Researcher: The binder covers a patch of helices, strands and loops on a 2-oxoacid oxidoreductase (ferredoxin) from the TACK group, possibly one domain of the enzyme.

The target is: MGAEVRQAKRIGLLYDGRASTFCPGCEHGLLLKLIARALEELGVADRAVMVGTVGCSSLGYLLFDSDFVQAPHGRAPAVMAGIKLVEPDAVVFAIQGDGDALSIGLQELLYAADRGIPMTIFMYNNMTFGMTGGQMAPTTIPGMRTTTTPRGRDAKLSGSPIDACRLLSAIDGPAYLRRAILAPRPLRVKGKTFYSAREALEAYRIVLNAFRAQLKGGFSFVEFVGTCNVNWRMGIDESKAFVHEVGAKYFPPGLCRDLYGLEGGGKV

The starting minibinder, 70 residues long, is: MKRVAELLRKLRDEGASPEELEAMASVAIYQELLYPASEEEILDVLERMAEEFRSGKDARRPTPEFLRRR

Modeller: The binder's second helix runs across this patch, from the target's V189 and F194 to its K33 and R37. Every structure here, and every verdict on binding, is computed rather than measured.

Researcher: With the start as the baseline, what does E to W at position 32 do?

Modeller: Predicted binding is essentially unchanged, so the baseline stays. The salt bridge to the target's R37 goes, but tryptophan lies against that arginine and keeps the backbone hydrogen bond, which may compensate.

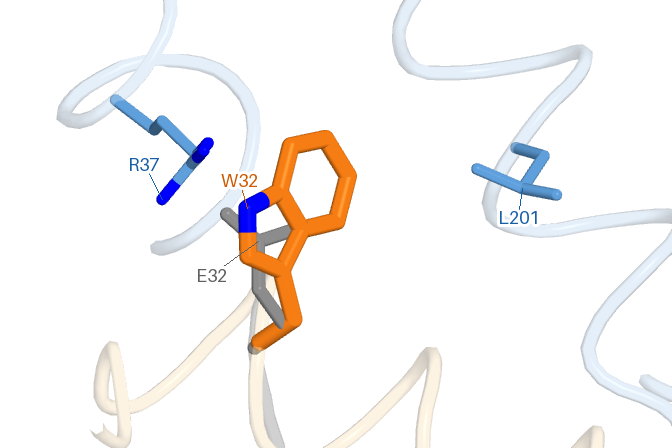
E to W at position 32 near the target's R37 and L201, with the old side chain gray, the new one orange and target residues blue. These views use one predicted model apiece and draw its polar contacts as dashes; the discussion ignores those that don't recur across predictions.

Researcher: What about E to F at position 22, Y to K at 35 and F to Y at 53?

Modeller: The calculation strongly disfavors this variant, and gives no reliable placement. The binder's E22 had paired with the target's R198, which phenylalanine cannot do, and lysine at 35 might repel the target's K33. No single edit can be blamed.

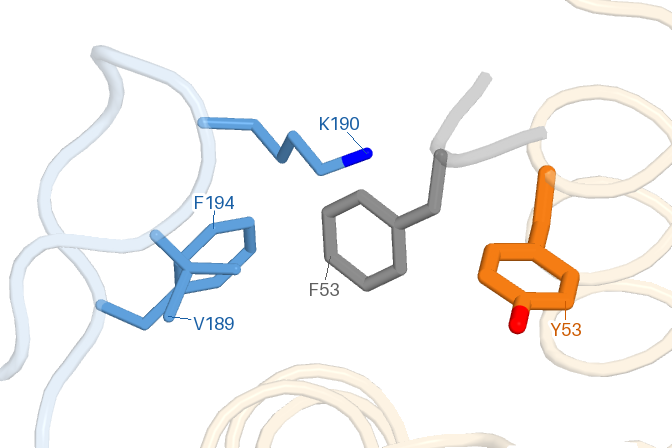
F to Y at position 53, laid onto the baseline pose, near the target's V189, K190 and F194.

Researcher: And E to D at position 20, P to L at 36 and F to Y at 53?

Modeller: That comes out behind in the prediction. The binder shifts, and its L36 reaches the target's R37. Aspartate keeps the salt bridge to the target's K190 but loses V189, while tyrosine leaves V189 and F194, so reduced nonpolar contact may be the cost.

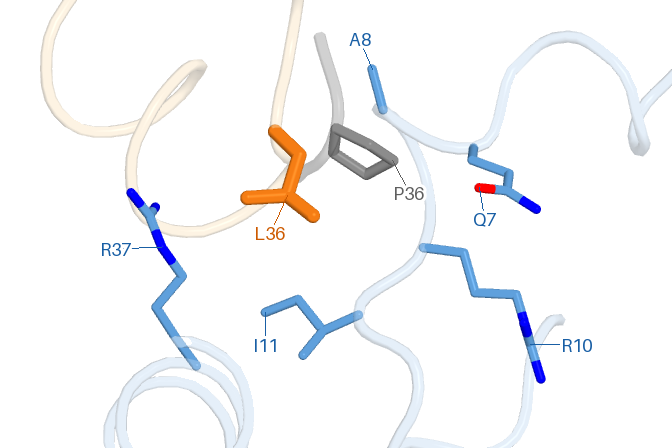
P to L at position 36 near the target's R10, I11 and R37.

Researcher: How does Y to K at position 30 fare?

Modeller: Predicted binding is reduced. Tyrosine rests against the target's Y195, S196, A197 and A200 and hydrogen-bonds to the S196 backbone. Lysine bonds to the Y195 backbone instead and otherwise touches only A197, suggesting that a flexible chain cannot replace the broad ring.

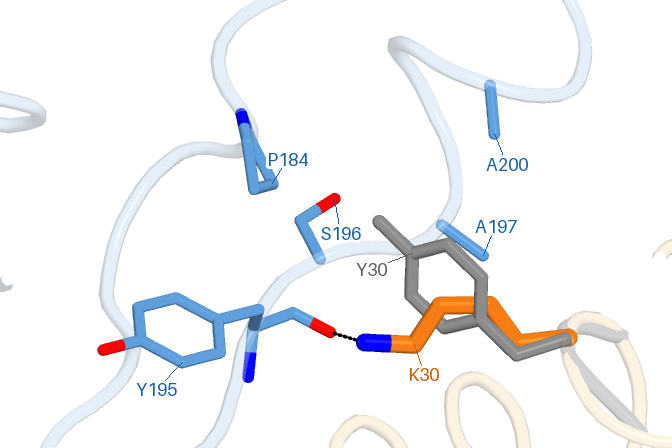
Y to K at position 30 near the target's Y195, S196, A197 and A200.

Researcher: What about P to E at position 64?

Modeller: The modelled interface improves, and this becomes the baseline. Neither residue makes steady target contact, so the effect looks indirect, perhaps through the binder's fourth helix. The binder's E19 now meets the target's V189. Beside the target's K192, the binder's D58 and like-charged R60 move in, while its E52 loses a salt bridge.

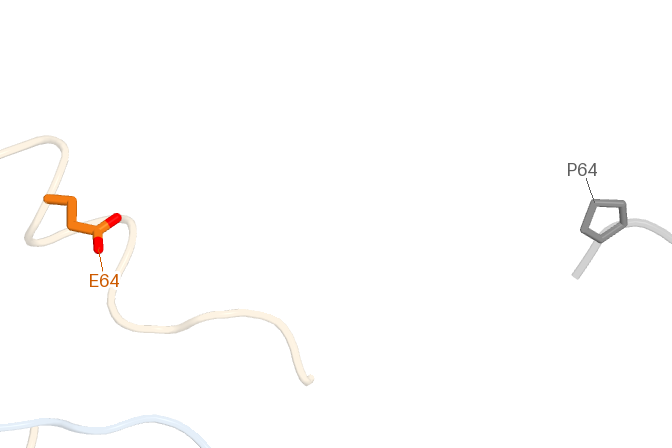
P to E at position 64, with the old binder laid onto the new pose and no target residue close enough to draw.

Researcher: Now take L to W at position 34, F to Y at 53 and D to E at 58.

Modeller: This is a much poorer predicted binder. Tryptophan adds contact with the target's G29 but loses the target's L34, and tyrosine leaves F194. Glutamate still touches the target's K192. The pose shifts and the binder's L33 leaves the target's Y204, possibly because the bulky indole displaces the helix.

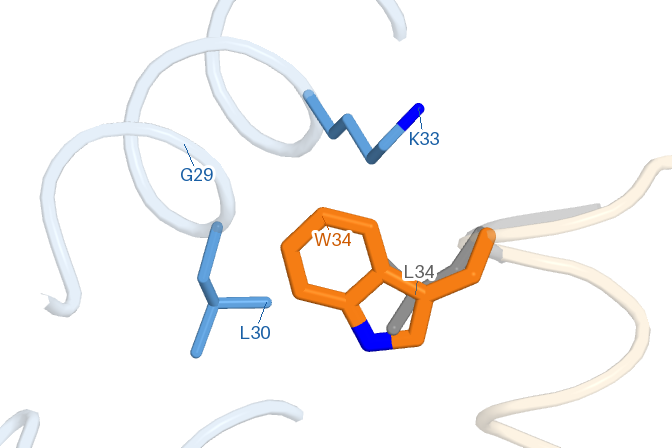
L to W at position 34, with the old binder laid onto the new pose, near the target's G29, L30 and K33.

Researcher: What does E to I at position 32 give?

Modeller: The calculation disfavors it. The backbone hydrogen bond to the target's R37 survives, but the salt bridge goes, apparently without the compensating contact that tryptophan offered. Farther off, the binder's E19 and R60 lose the target's V189 and K192, respectively.

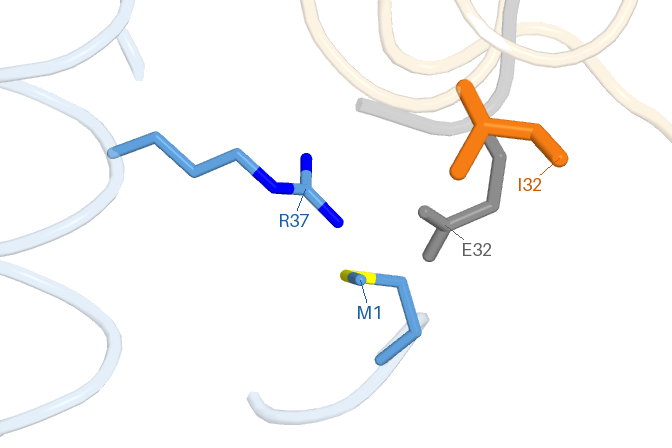
E to I at position 32 near the target's M1 and R37.

Researcher: And A to F at position 16, Y to F at 35 and A to P at 59?

Modeller: Predicted binding is improved, and all three edits join the baseline. Where alanine only grazed the target's F194, proline sits against both F194 and K192, and it may stiffen the binder's loop. The binder's F35 gives up a hydrogen bond to the target's K33, and its F16 makes no steady contact. Proline is a plausible contributor, but no variant isolates it.

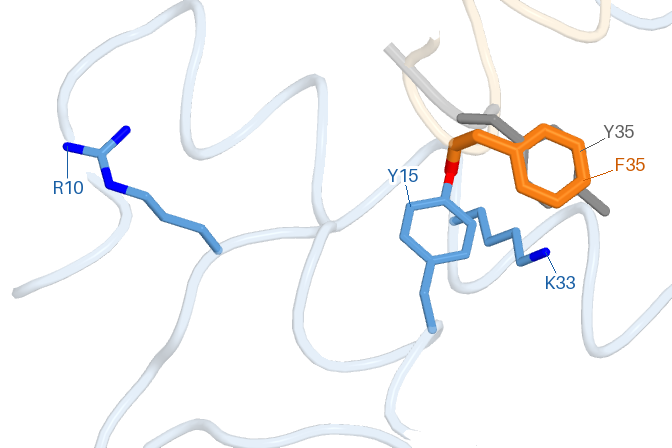
Y to F at position 35 near the target's R10, Y15 and K33.

Researcher: What about Q to M at position 31, R to K at 48 and T to I at 63?

Modeller: Predicted binding stays about level, so the baseline stands. Positions 31 and 48 lack steady target contact before and after. The pose shifts, with isoleucine reaching the target's F194 and the binder's F35 meeting the target's L14, yet these additions bring no net gain.

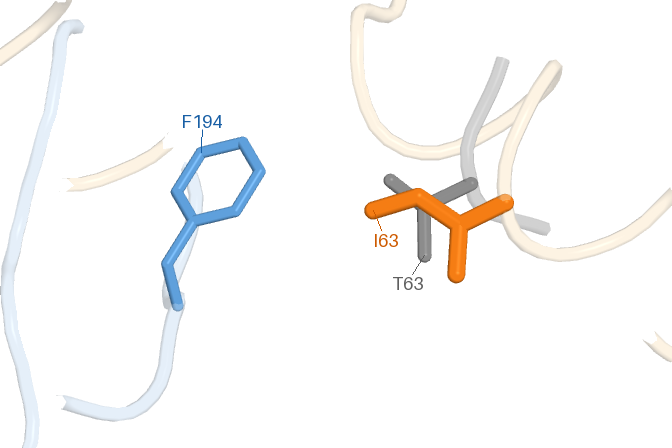
T to I at position 63 near the target's F194.

Researcher: Consider L to F at both positions 33 and 34, with F to M at 35.

Modeller: The modelled interface deteriorates. The binder's F33 trades the target's A200 for L201, its F34 stays against the target's L30 and K33, and methionine only brushes the target's Y15. The binder's E32 loses its backbone bond to the target's R37, hinting that the rings fit less comfortably than leucines.

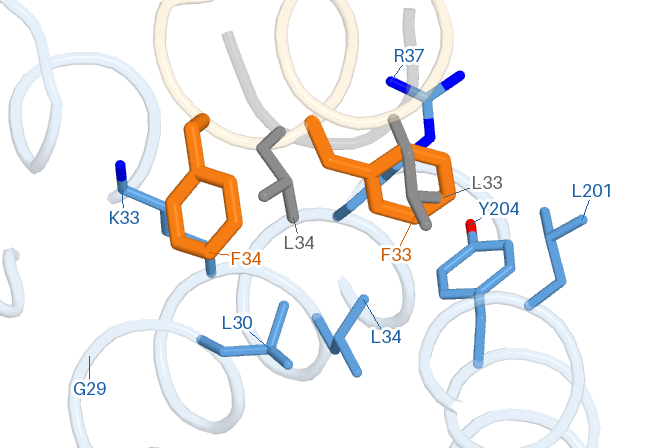
L to F at positions 33 and 34 near the target's L30, K33, L34, R37, L201 and Y204.

Researcher: How about E to I at position 19, E to V at 20 and L to F at 34?

Modeller: It comes out far behind in the prediction. Isoleucine and valine both touch the target's V189, but the salt bridge from position 20 to the target's K190 is gone. With phenylalanine beside it, the binder's L33 loses the target's A200 and Y204. Either loss could matter.

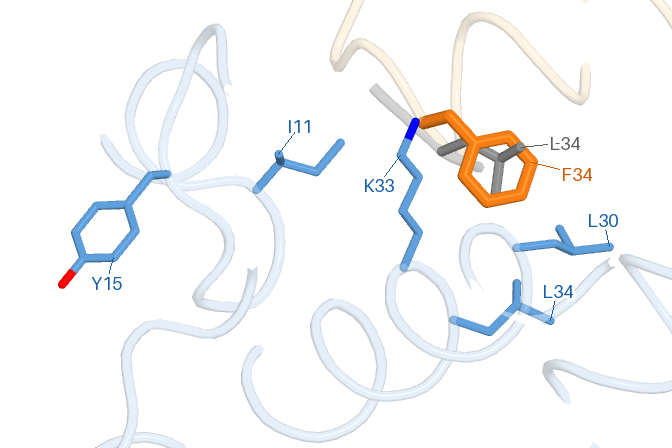
L to F at position 34 near the target's L30, K33 and L34.

Researcher: And E to S at position 20, E to K at 22 and Y to V at 30?

Modeller: Predicted binding is greatly reduced, and the binder's position is uncertain. The edits remove the acids that paired with the target's K190 and R198, bring in a positive charge that R198 could repel, and discard the ring that covered the target's A197 and A200.

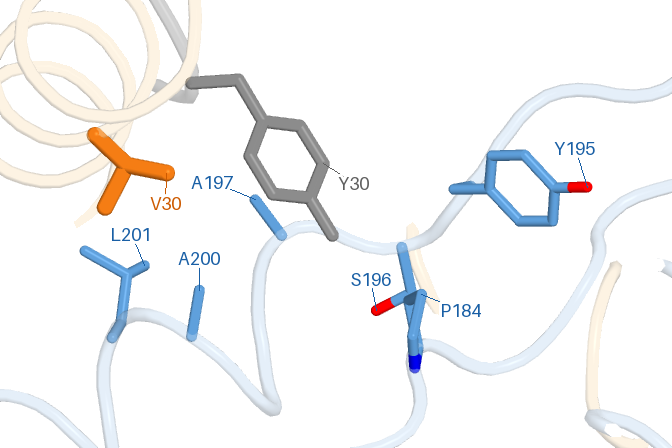
Y to V at position 30 near the target's Y195, S196, A197 and A200.

Researcher: What happens with A to M at position 23, L to A at 34 and D to E at 58?

Modeller: The variant is heavily disfavored by the calculation, with no dependable pose. Methionine may be too large where alanine met the target's F194, while alanine at 34 probably covers the target's L30 and K33 poorly. The binder's D58 had only skimmed the target's K192.

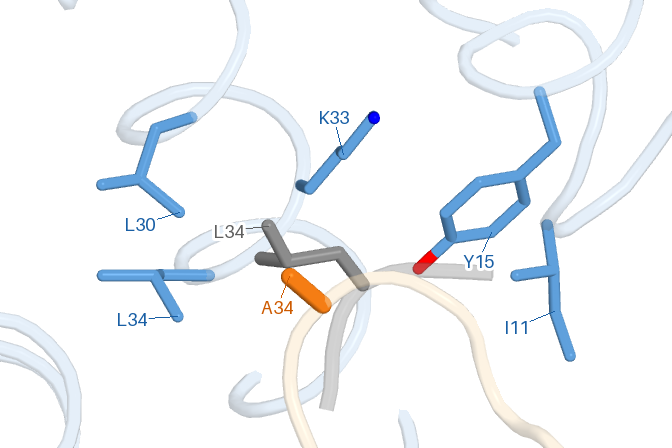
L to A at position 34 near the target's L30, K33 and L34.

Researcher: Take E to L at position 22, A to V at 23 and L to Q at 33.

Modeller: That is a far poorer predicted binder, again without a trustworthy placement. Leucine cannot pair with the target's R198, and valine may crowd its F194. Polar glutamine seems ill suited to the largely nonpolar site formed by the target's L34, A200 and Y204.

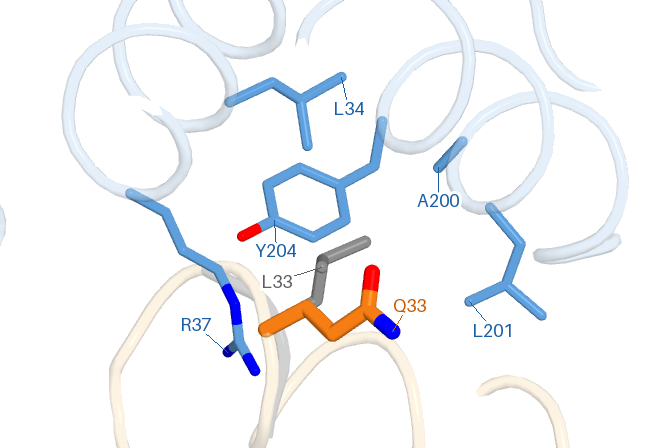
L to Q at position 33, laid onto the baseline pose, near the target's L34, R37, A200 and Y204.

Researcher: What about L to G at position 34, F to W at 35 and F to I at 53?

Modeller: The modelled interface deteriorates sharply. Glycine loses the target's L30, hardly reaches its K33 and may loosen the binder's helix. Tryptophan finds no steady partner, and isoleucine keeps the target's V189 but not F194. Nonpolar coverage thus thins at both ends of the site.

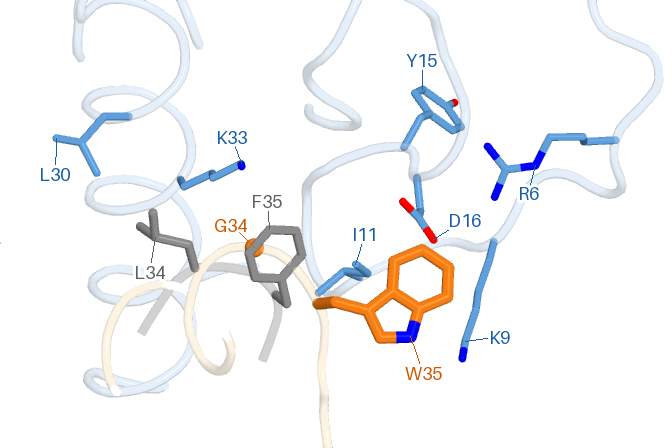
L to G at position 34 and F to W at 35 near the target's Y15, L30 and K33.

Researcher: And E to L at position 32, L to Q at 33 and R to W at 70?

Modeller: Predicted binding falls a long way, and no convincing pose emerges. The binder's E32 had a salt bridge to the target's R37, its L33 lay against the target's L34, A200 and Y204, and its R70 had no steady contact. Glutamine at 33 is again a suspect, though never tested alone.

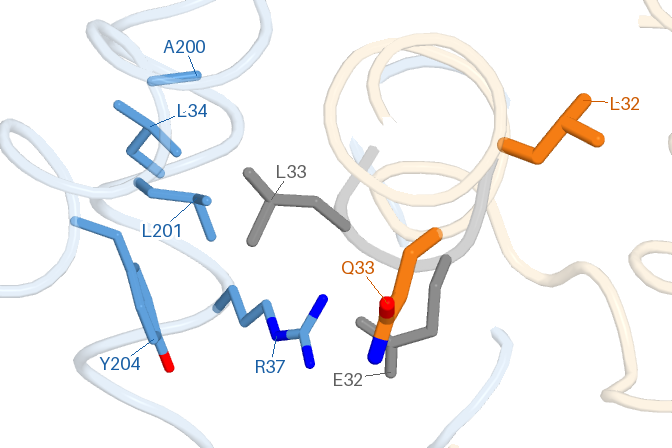
E to L at position 32 and L to Q at 33 near the target's L34, R37, A200 and Y204.

Researcher: How do I to V at position 29, R to L at 60 and R to W at 70 fare?

Modeller: They come out behind in the prediction. Valine still touches the target's A197 and L201, and tryptophan makes no steady contact. Leucine stays against the target's K192 and F194 but lacks arginine's hydrogen bond to the T193 backbone. That loss may outweigh a new salt bridge from the binder's D58 to the target's K192.

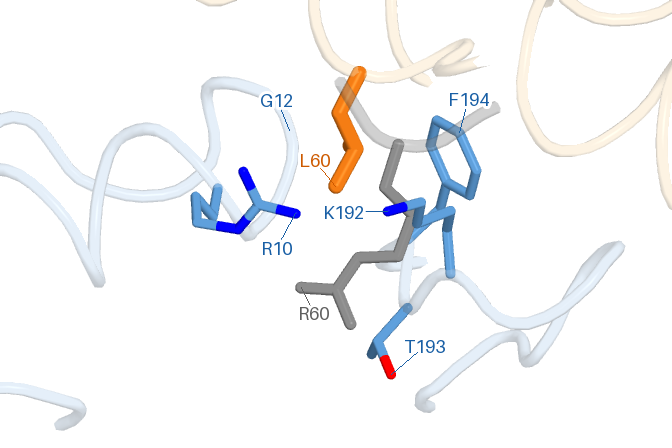
R to L at position 60 near the target's K192, T193 and F194.

Researcher: What does E to W at position 32 do on the current baseline?

Modeller: Here the calculation strongly disfavors it. As before, tryptophan swaps the salt bridge for contact along the target's R37, and the binder's E20 also loses some contact with the target's K190. These changes don't explain so large a drop, but an edit's effect can evidently depend on the surrounding sequence.

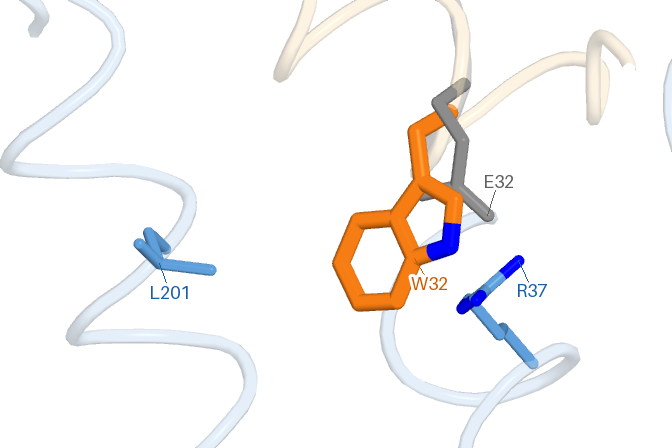
E to W at position 32 near the target's R37 and L201.

Researcher: Which design is best overall?

Modeller: The baseline carrying A to F at position 16, Y to F at 35, A to P at 59 and P to E at 64. It is a far better predicted binder than the start, with a confidently modelled interface.

Its sequence is: MKRVAELLRKLRDEGFSPEELEAMASVAIYQELLFPASEEEILDVLERMAEEFRSGKDPRRPTEEFLRRR

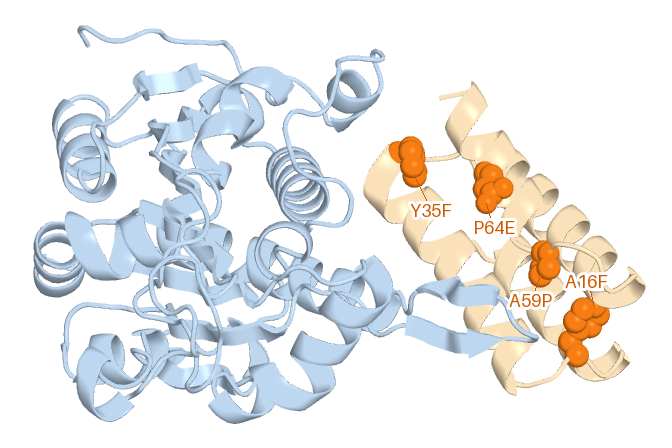
The final complex, with the target pale blue, the binder pale orange and side chains that differ from the start as orange spheres.

Researcher: So what does this target want from a binder?

Modeller: The predictions favor a helix with tyrosine at 30 against the target's Y195 to A200, leucine at 33 by its A200 and Y204, and leucine at 34 by its L30 and K33. The binder's S26 and I29 cover the target's A197. Glutamates at 20, 22 and 32 pair with the target's K190, R198 and R37.

The target's F194 is surrounded by the binder's small A23, nonpolar M49, F53 and P59, and R60, which also bonds to the target's T193 backbone. Glutamate is preferred over proline at 64, away from the interface.

The calculations argue against lysine at 30 and against giving up the acid at 32. Less certainly, since these edits came in groups, they also argue against removing the acids at 20 and 22, enlarging 23, making 33 polar, resizing 34 or replacing the phenylalanine at 53.